# Substitutions in a minibinder against an HNH motif protein

The target is an HNH endonuclease signature motif containing protein from Nocardioides sp., possibly a single domain of it.

Target sequence: RRHLAGIAGSGTSEVVVTRVVHTYVHLTPDSPVAEVEAGNTLAPVERVAEWCRTAGTKVIIRPVLDLATQHTRDGYVPSETMREQAILVNRTCVHPWCERPARACDLDHITPYNPNDNTDSPPGQTTSTNLAPLCRHHHRLKTHNGWQYQHLEPSVFLWTSPAGRTYLRTPTGTVAVPRARPTPSAIAS

Starting binder, 66 residues: QYNMAKLFEDFKVWMRRKGLSPLSLDPTELFKIIRKFGKEYGLSEDEAIVFFEYVYDILEQAEAQQ

Predicted starting complex, target first:
């Protein structure tokens, strides 16, 4: 289109294709690198700063001051602060070998929520230390298909499959625990 | 849903076609291989884990007999 060439700066008319991208970027003080959730990648903080300076960019800042501070809420639904803490503590679904981003996950109560004790909002069961991300698929396995887990310490989970095999999920990965075997002397007899 | 013995035979054929080395008892490495196989054969993530457990039990039991 010849009219596209009428702008002095380009010599052509520009066709603007606008694509809206919503992403979360995790910044830590004094770190030169930020974690970008879109694409599960790292970016220099200077590049993030360039993005923020770009016209038309909307920046929303959500500080997470202390990952170790327990936040507690009555009722089942986690607060926004609890959600962000859970996502930052466990960056993916915590099921063995799962790599789905925590933000795409459900937040599961590690100690199961028990509405039978009280009304719809029993006190104290929803805490930031009692939430773990599970993708919808693995959440269904835990709820319906006999998968169980327990929290041993922050970001460390011991899973038991329906077949009785156990797995240790840590920040560095997943280890299948060798099956507990009867003593060898019993077998040799 | 799946016949695990049949699936295991298919898996062994698939490994041979891919030129993959003999199966490892390292569970992380074994699971990576089985996940790749499962994607090609249309297994869901949970079906891949169930199949992994089937295969790993066989390999673990065979190693214990050495």

The site includes helix residues His137 and Leu141, strand residues Ser161, Arg165, Tyr167 and Thr174 to Ala176, and loop residues such as Trp97, Arg100, Trp147 and Arg179. Below, residues numbered above 66 are the target's, and the rest are the binder's.

All structures and substitution effects here come from computation, not measurement. Each candidate is built from and compared with the reference, the best design up to that point.

## P27S

Q: What does P27S, in the binder's second helix, do?

A: It is predicted to strengthen binding greatly, and the candidate becomes the reference. Pro27 lies against the target's Trp97 and Ala176. Serine keeps the Ala176 contact and adds a hydrogen bond to its backbone, which proline cannot donate. Nearby, Ile49 reaches Trp97, and Phe52 and Tyr56 reach Ala176, although Asp46 leaves Leu141. The new bond and closer seating probably both help.

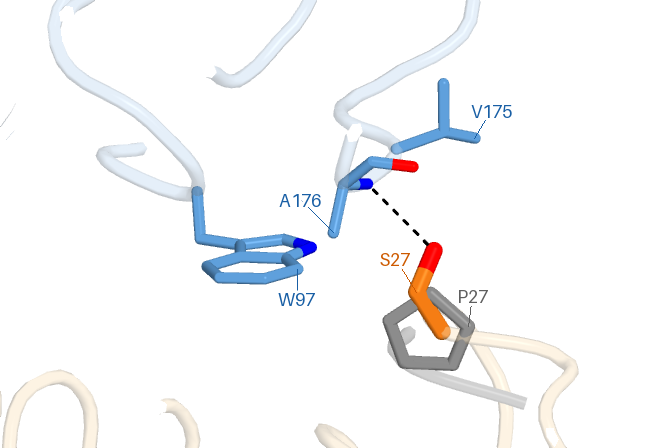
P27S near Trp97, Val175 and Ala176, with the old side chain gray, the new one orange and target residues blue. These views use one predicted model apiece and draw its polar contacts as dashes; only those that persist from model to model count as bonds in the text.

## E53D

Q: How does E53D fare in the third helix?

A: Predicted affinity is much lower. Glu53 hydrogen-bonds to the target's Ser161 and Tyr167 and rests against Arg165 and Tyr167. Aspartate has the same charge but is one carbon shorter, so it may fall short of those partners. The candidate has no reliable pose in which to check this.

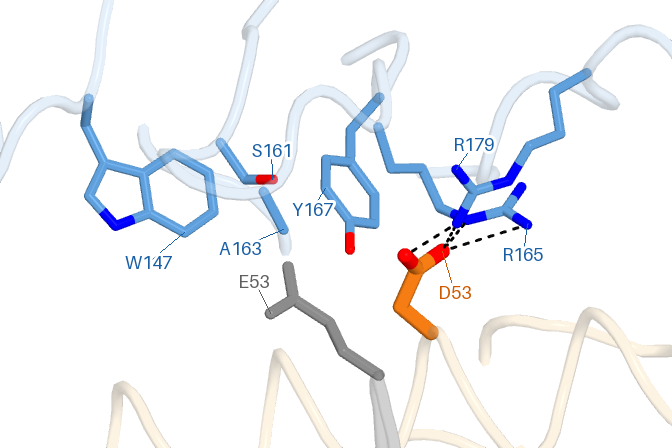
E53D with target residues Trp147, Ser161, Ala163, Arg165, Tyr167 and Arg179.

## F31R

Q: What follows from F31R, in the second helix?

A: The substitution is predicted to weaken binding. Arginine touches the target's Trp97, as Phe31 does, but Arg35 loses its hydrogen bond to that residue's backbone, and Asp46 loses packing on His137 and a hydrogen bond to His138. A flexible, charged chain probably suits the tryptophan less than a flat, nonpolar ring.

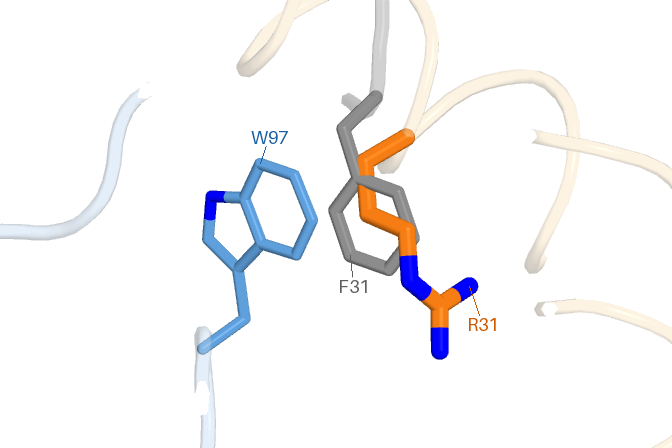
F31R beside the target's Trp97.

## D46W

Q: What is the effect of D46W, in the third helix?

A: It is predicted to be highly damaging. Asp46 hydrogen-bonds to the target's His137 and His138, whereas tryptophan only grazes His137 and Leu141. Ser27 gains contact with Trp97, but that apparently cannot make up for losing a small acidic partner for the histidines.

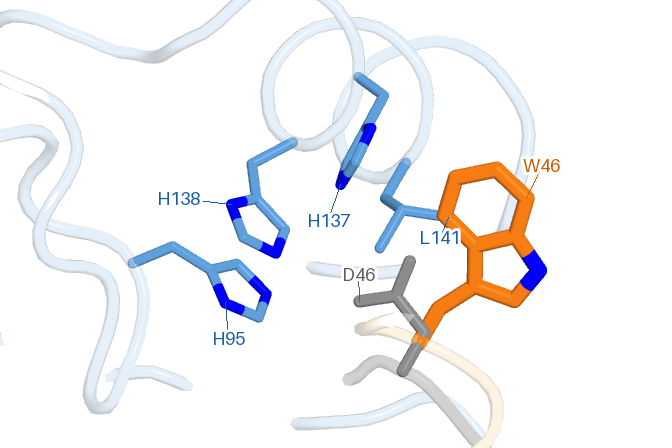
D46W with target residues His95, His137, His138 and Leu141.

## I49F

Q: How does I49F, one turn further along, compare?

A: Predicted affinity is higher, and this candidate becomes the reference. Ile49 touches the target's Trp97 and Trp147. Phenylalanine keeps both and extends to His95, Pro96 and Tyr167, likely filling this ring-lined pocket better. Ser27 and Thr28 also settle against Trp97, with Thr28 hydrogen-bonding to it. In exchange, Arg35 loses its bond to the Trp97 backbone, and Asp46 gives up His137 packing and its His138 bond.

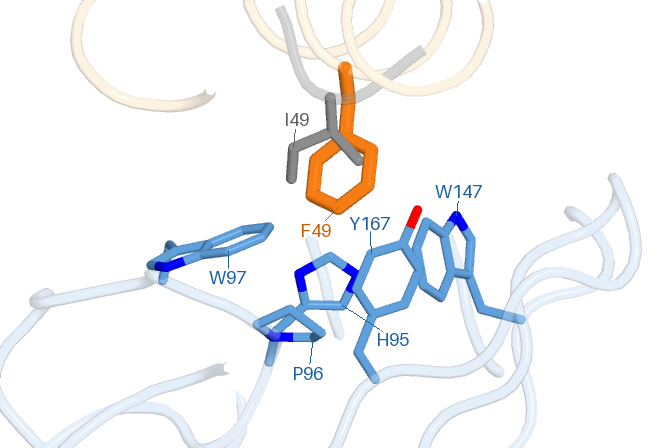
I49F among target residues His95, Pro96, Trp97, Trp147 and Tyr167.

## D57Q

Q: What happens with D57Q, in the third helix?

A: Binding is predicted to weaken. Asp57 forms salt bridges with the target's Arg165 and Arg179, which neutral glutamine hardly contacts. Glu60 also slips off Pro178. The arginine pair appears to need a negative charge here.

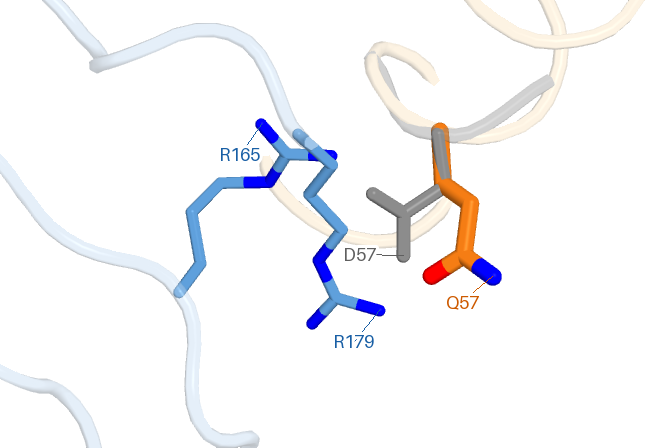
D57Q facing the target's Arg165 and Arg179.

## D46L

Q: What does D46L do in the third helix?

A: Predicted affinity falls sharply. In the current reference, Asp46 hydrogen-bonds to the target's His137 and touches Leu141. Leucine is similar in shape but cannot make that bond, and no dependable pose emerges. Together with the tryptophan result, this suggests that nonpolar surface cannot replace the carboxylate.

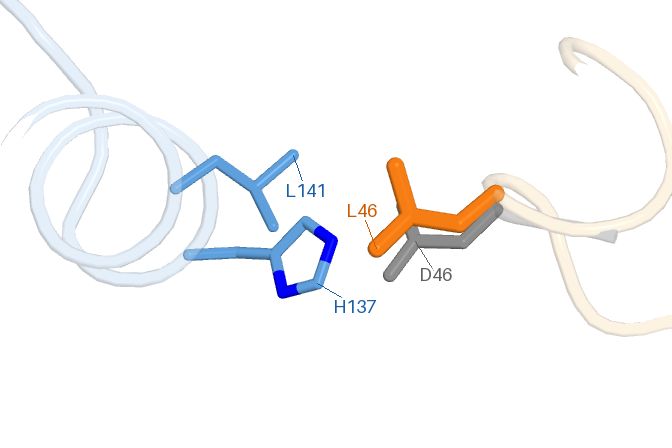
D46L, overlaid on the reference pose, near the target's His137 and Leu141.

## F52L

Q: How does F52L, also in the third helix, fare?

A: It is predicted to be tolerated, with no clear gain, so Phe52 stays. The ring rests on the target's Trp97 and Tyr167, while leucine only brushes Trp97, and Ser27 loses its own Trp97 contact. This packing seems dispensable, perhaps because Phe49 covers the same rings.

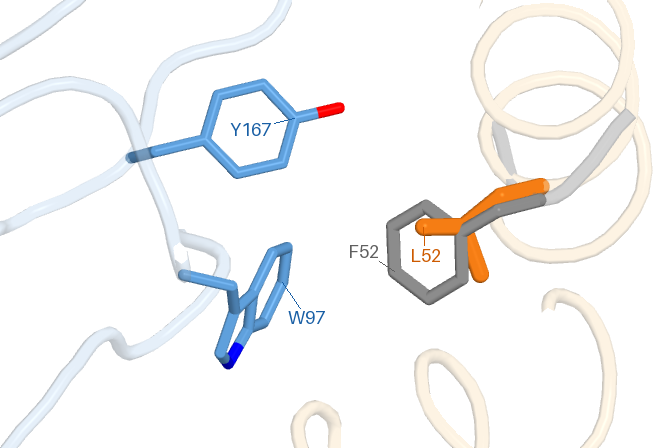
F52L beside the target's Trp97 and Tyr167.

## E53M

Q: What results from E53M, in the same helix?

A: The substitution is predicted to weaken binding severely. Methionine cannot reproduce the hydrogen bonds from Glu53 to the target's Ser161 and Tyr167. The binder adopts another pose, with Met53 against Leu158, Thr166, Tyr167, Leu168, Val175 and Val177. The glutamate's bonds may therefore help fix the binder's orientation.

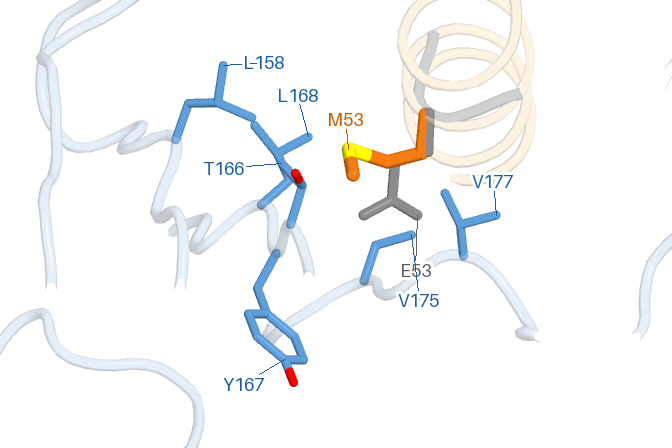
E53M, with the old binder overlaid on the new pose, near target residues Leu158, Thr166, Tyr167, Leu168, Val175 and Val177.

## A64M

Q: What does A64M, near the binder's C-terminus, change?

A: Predicted affinity is about the same, and the reference stands. Ala64 scarcely meets the target's Arg181, and methionine finds no lasting partner. Glu60 loses contact with Pro178 at little apparent cost. Position 64 seems to lie beyond the working interface.

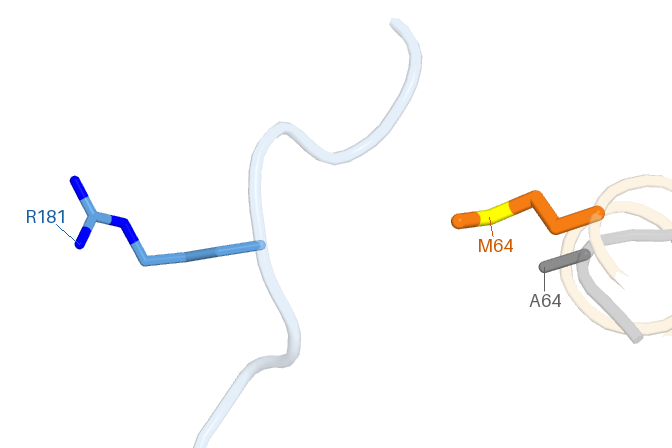
A64M near the target's Arg181.

## E45L

Q: What is the outcome of E45L, in the third helix?

A: It is predicted to be very damaging. Glu45 forms a salt bridge with the target's Arg100, which uncharged leucine cannot maintain. The candidate's placement becomes uncertain, suggesting that this charge pair anchors one end of the helix.

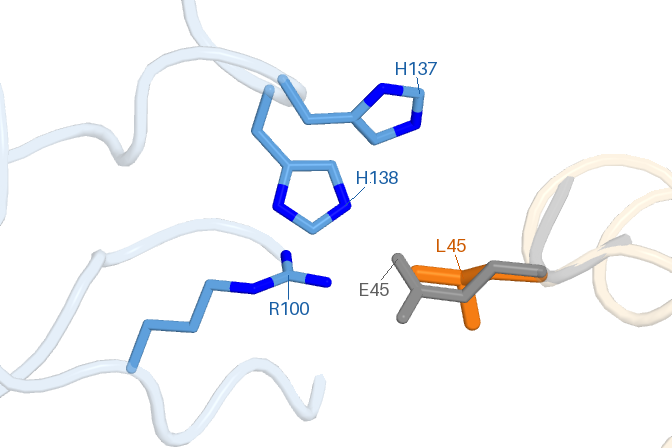
E45L, overlaid on the reference pose, with target residues Arg100, His137 and His138.

## T28Y

Q: How does T28Y fare in the second helix?

A: Binding is predicted to be essentially unchanged, so Thr28 is retained. Threonine sits against the target's Trp97 and hydrogen-bonds to it and to the Thr174 backbone. Tyrosine keeps only the Trp97 packing, where its broad ring may compensate for the missing bonds.

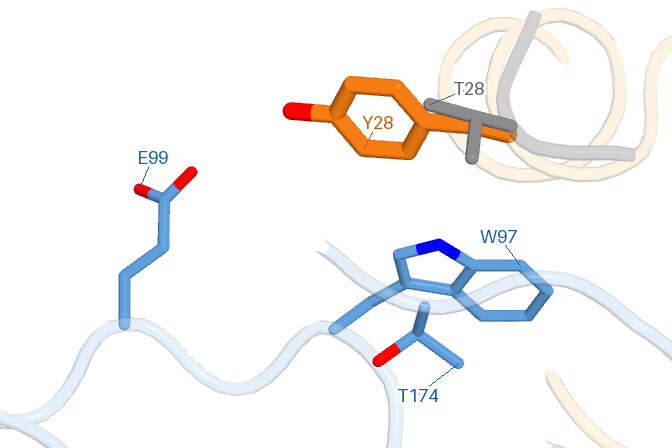
T28Y with target residues Trp97, Glu99 and Thr174.

## T28I

Q: And T28I, at the same position?

A: Predicted affinity is lower. Isoleucine gives up the same hydrogen bonds and also leaves Trp97, touching the target's Val175 instead, while Asp46 loses Leu141. Since tyrosine is tolerated without those bonds, the lost Trp97 contact may be what separates the two candidates.

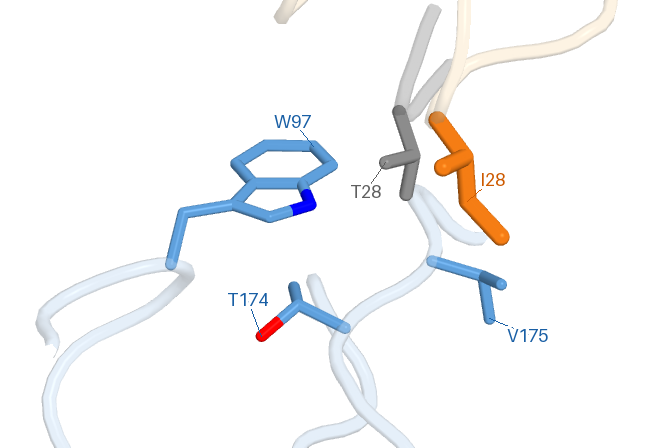
T28I with target residues Trp97, Thr174 and Val175.

## F49L

Q: What does F49L do in the third helix?

A: It is predicted to weaken binding. Like the original isoleucine, leucine reaches the target's Trp97 and Trp147 but misses His95, Pro96 and Tyr167. Thr28 loses its hold on Trp97 and Asp46 leaves Leu141, although Phe52 gains Ala176. Both aliphatic residues appear to underfill the pocket.

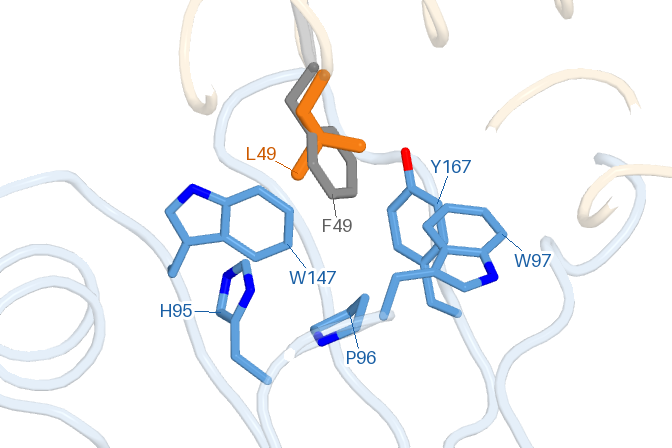
F49L among target residues His95, Pro96, Trp97, Trp147 and Tyr167.

## E53D with Phe49 present

Q: How does E53D fare now that the reference carries Phe49?

A: Again, predicted affinity is far lower. This time Asp53 has a modelled position, forming salt bridges with the target's Arg165 and Arg179 in place of the hydrogen bonds to Ser161 and Tyr167. Phe52 also gains Ala176. These contacts do not compensate, which implies that position 53 needs glutamate's reach as well as its polar tip.

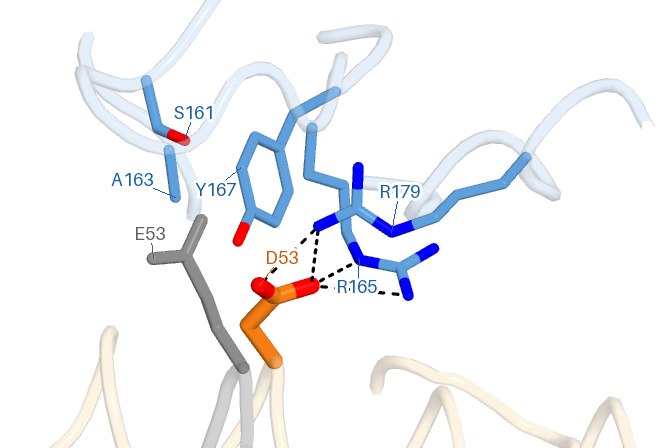
E53D with target residues Ser161, Ala163, Arg165, Tyr167 and Arg179.

## The best design and what the target favors

The best design carries P27S/I49F. Its interface is modelled with confidence, and it is predicted to bind much more strongly than the starting binder.

Final sequence: QYNMAKLFEDFKVWMRRKGLSPLSLDSTELFKIIRKFGKEYGLSEDEAFVFFEYVYDILEQAEAQQ

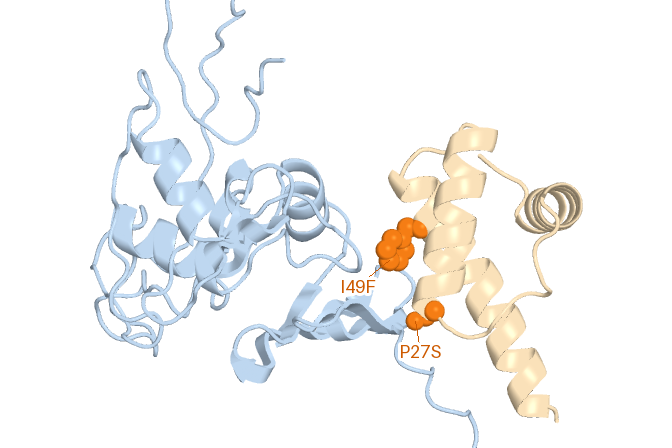
The final complex, with the target pale blue, the binder pale orange and the side chains that differ from the start as orange spheres.

The predictions favor a nonpolar core around the target's Trp97. In the binder, that means phenylalanine at 49 to fill the pocket, phenylalanine over arginine at 31, and threonine or tyrosine at 28. Serine at 27 adds a hydrogen bond to the Ala176 backbone. Position 52 accepts leucine, and position 64 seems to matter little.

Around this core, they favor precisely placed acids: Glu45 for the target's Arg100, Asp46 for His137, Glu53 for Ser161 and Tyr167, and Asp57 for Arg165 and Arg179. The changes they warn against are removing any of these charges, shortening Glu53, and placing a branched aliphatic side chain at 28 or 49.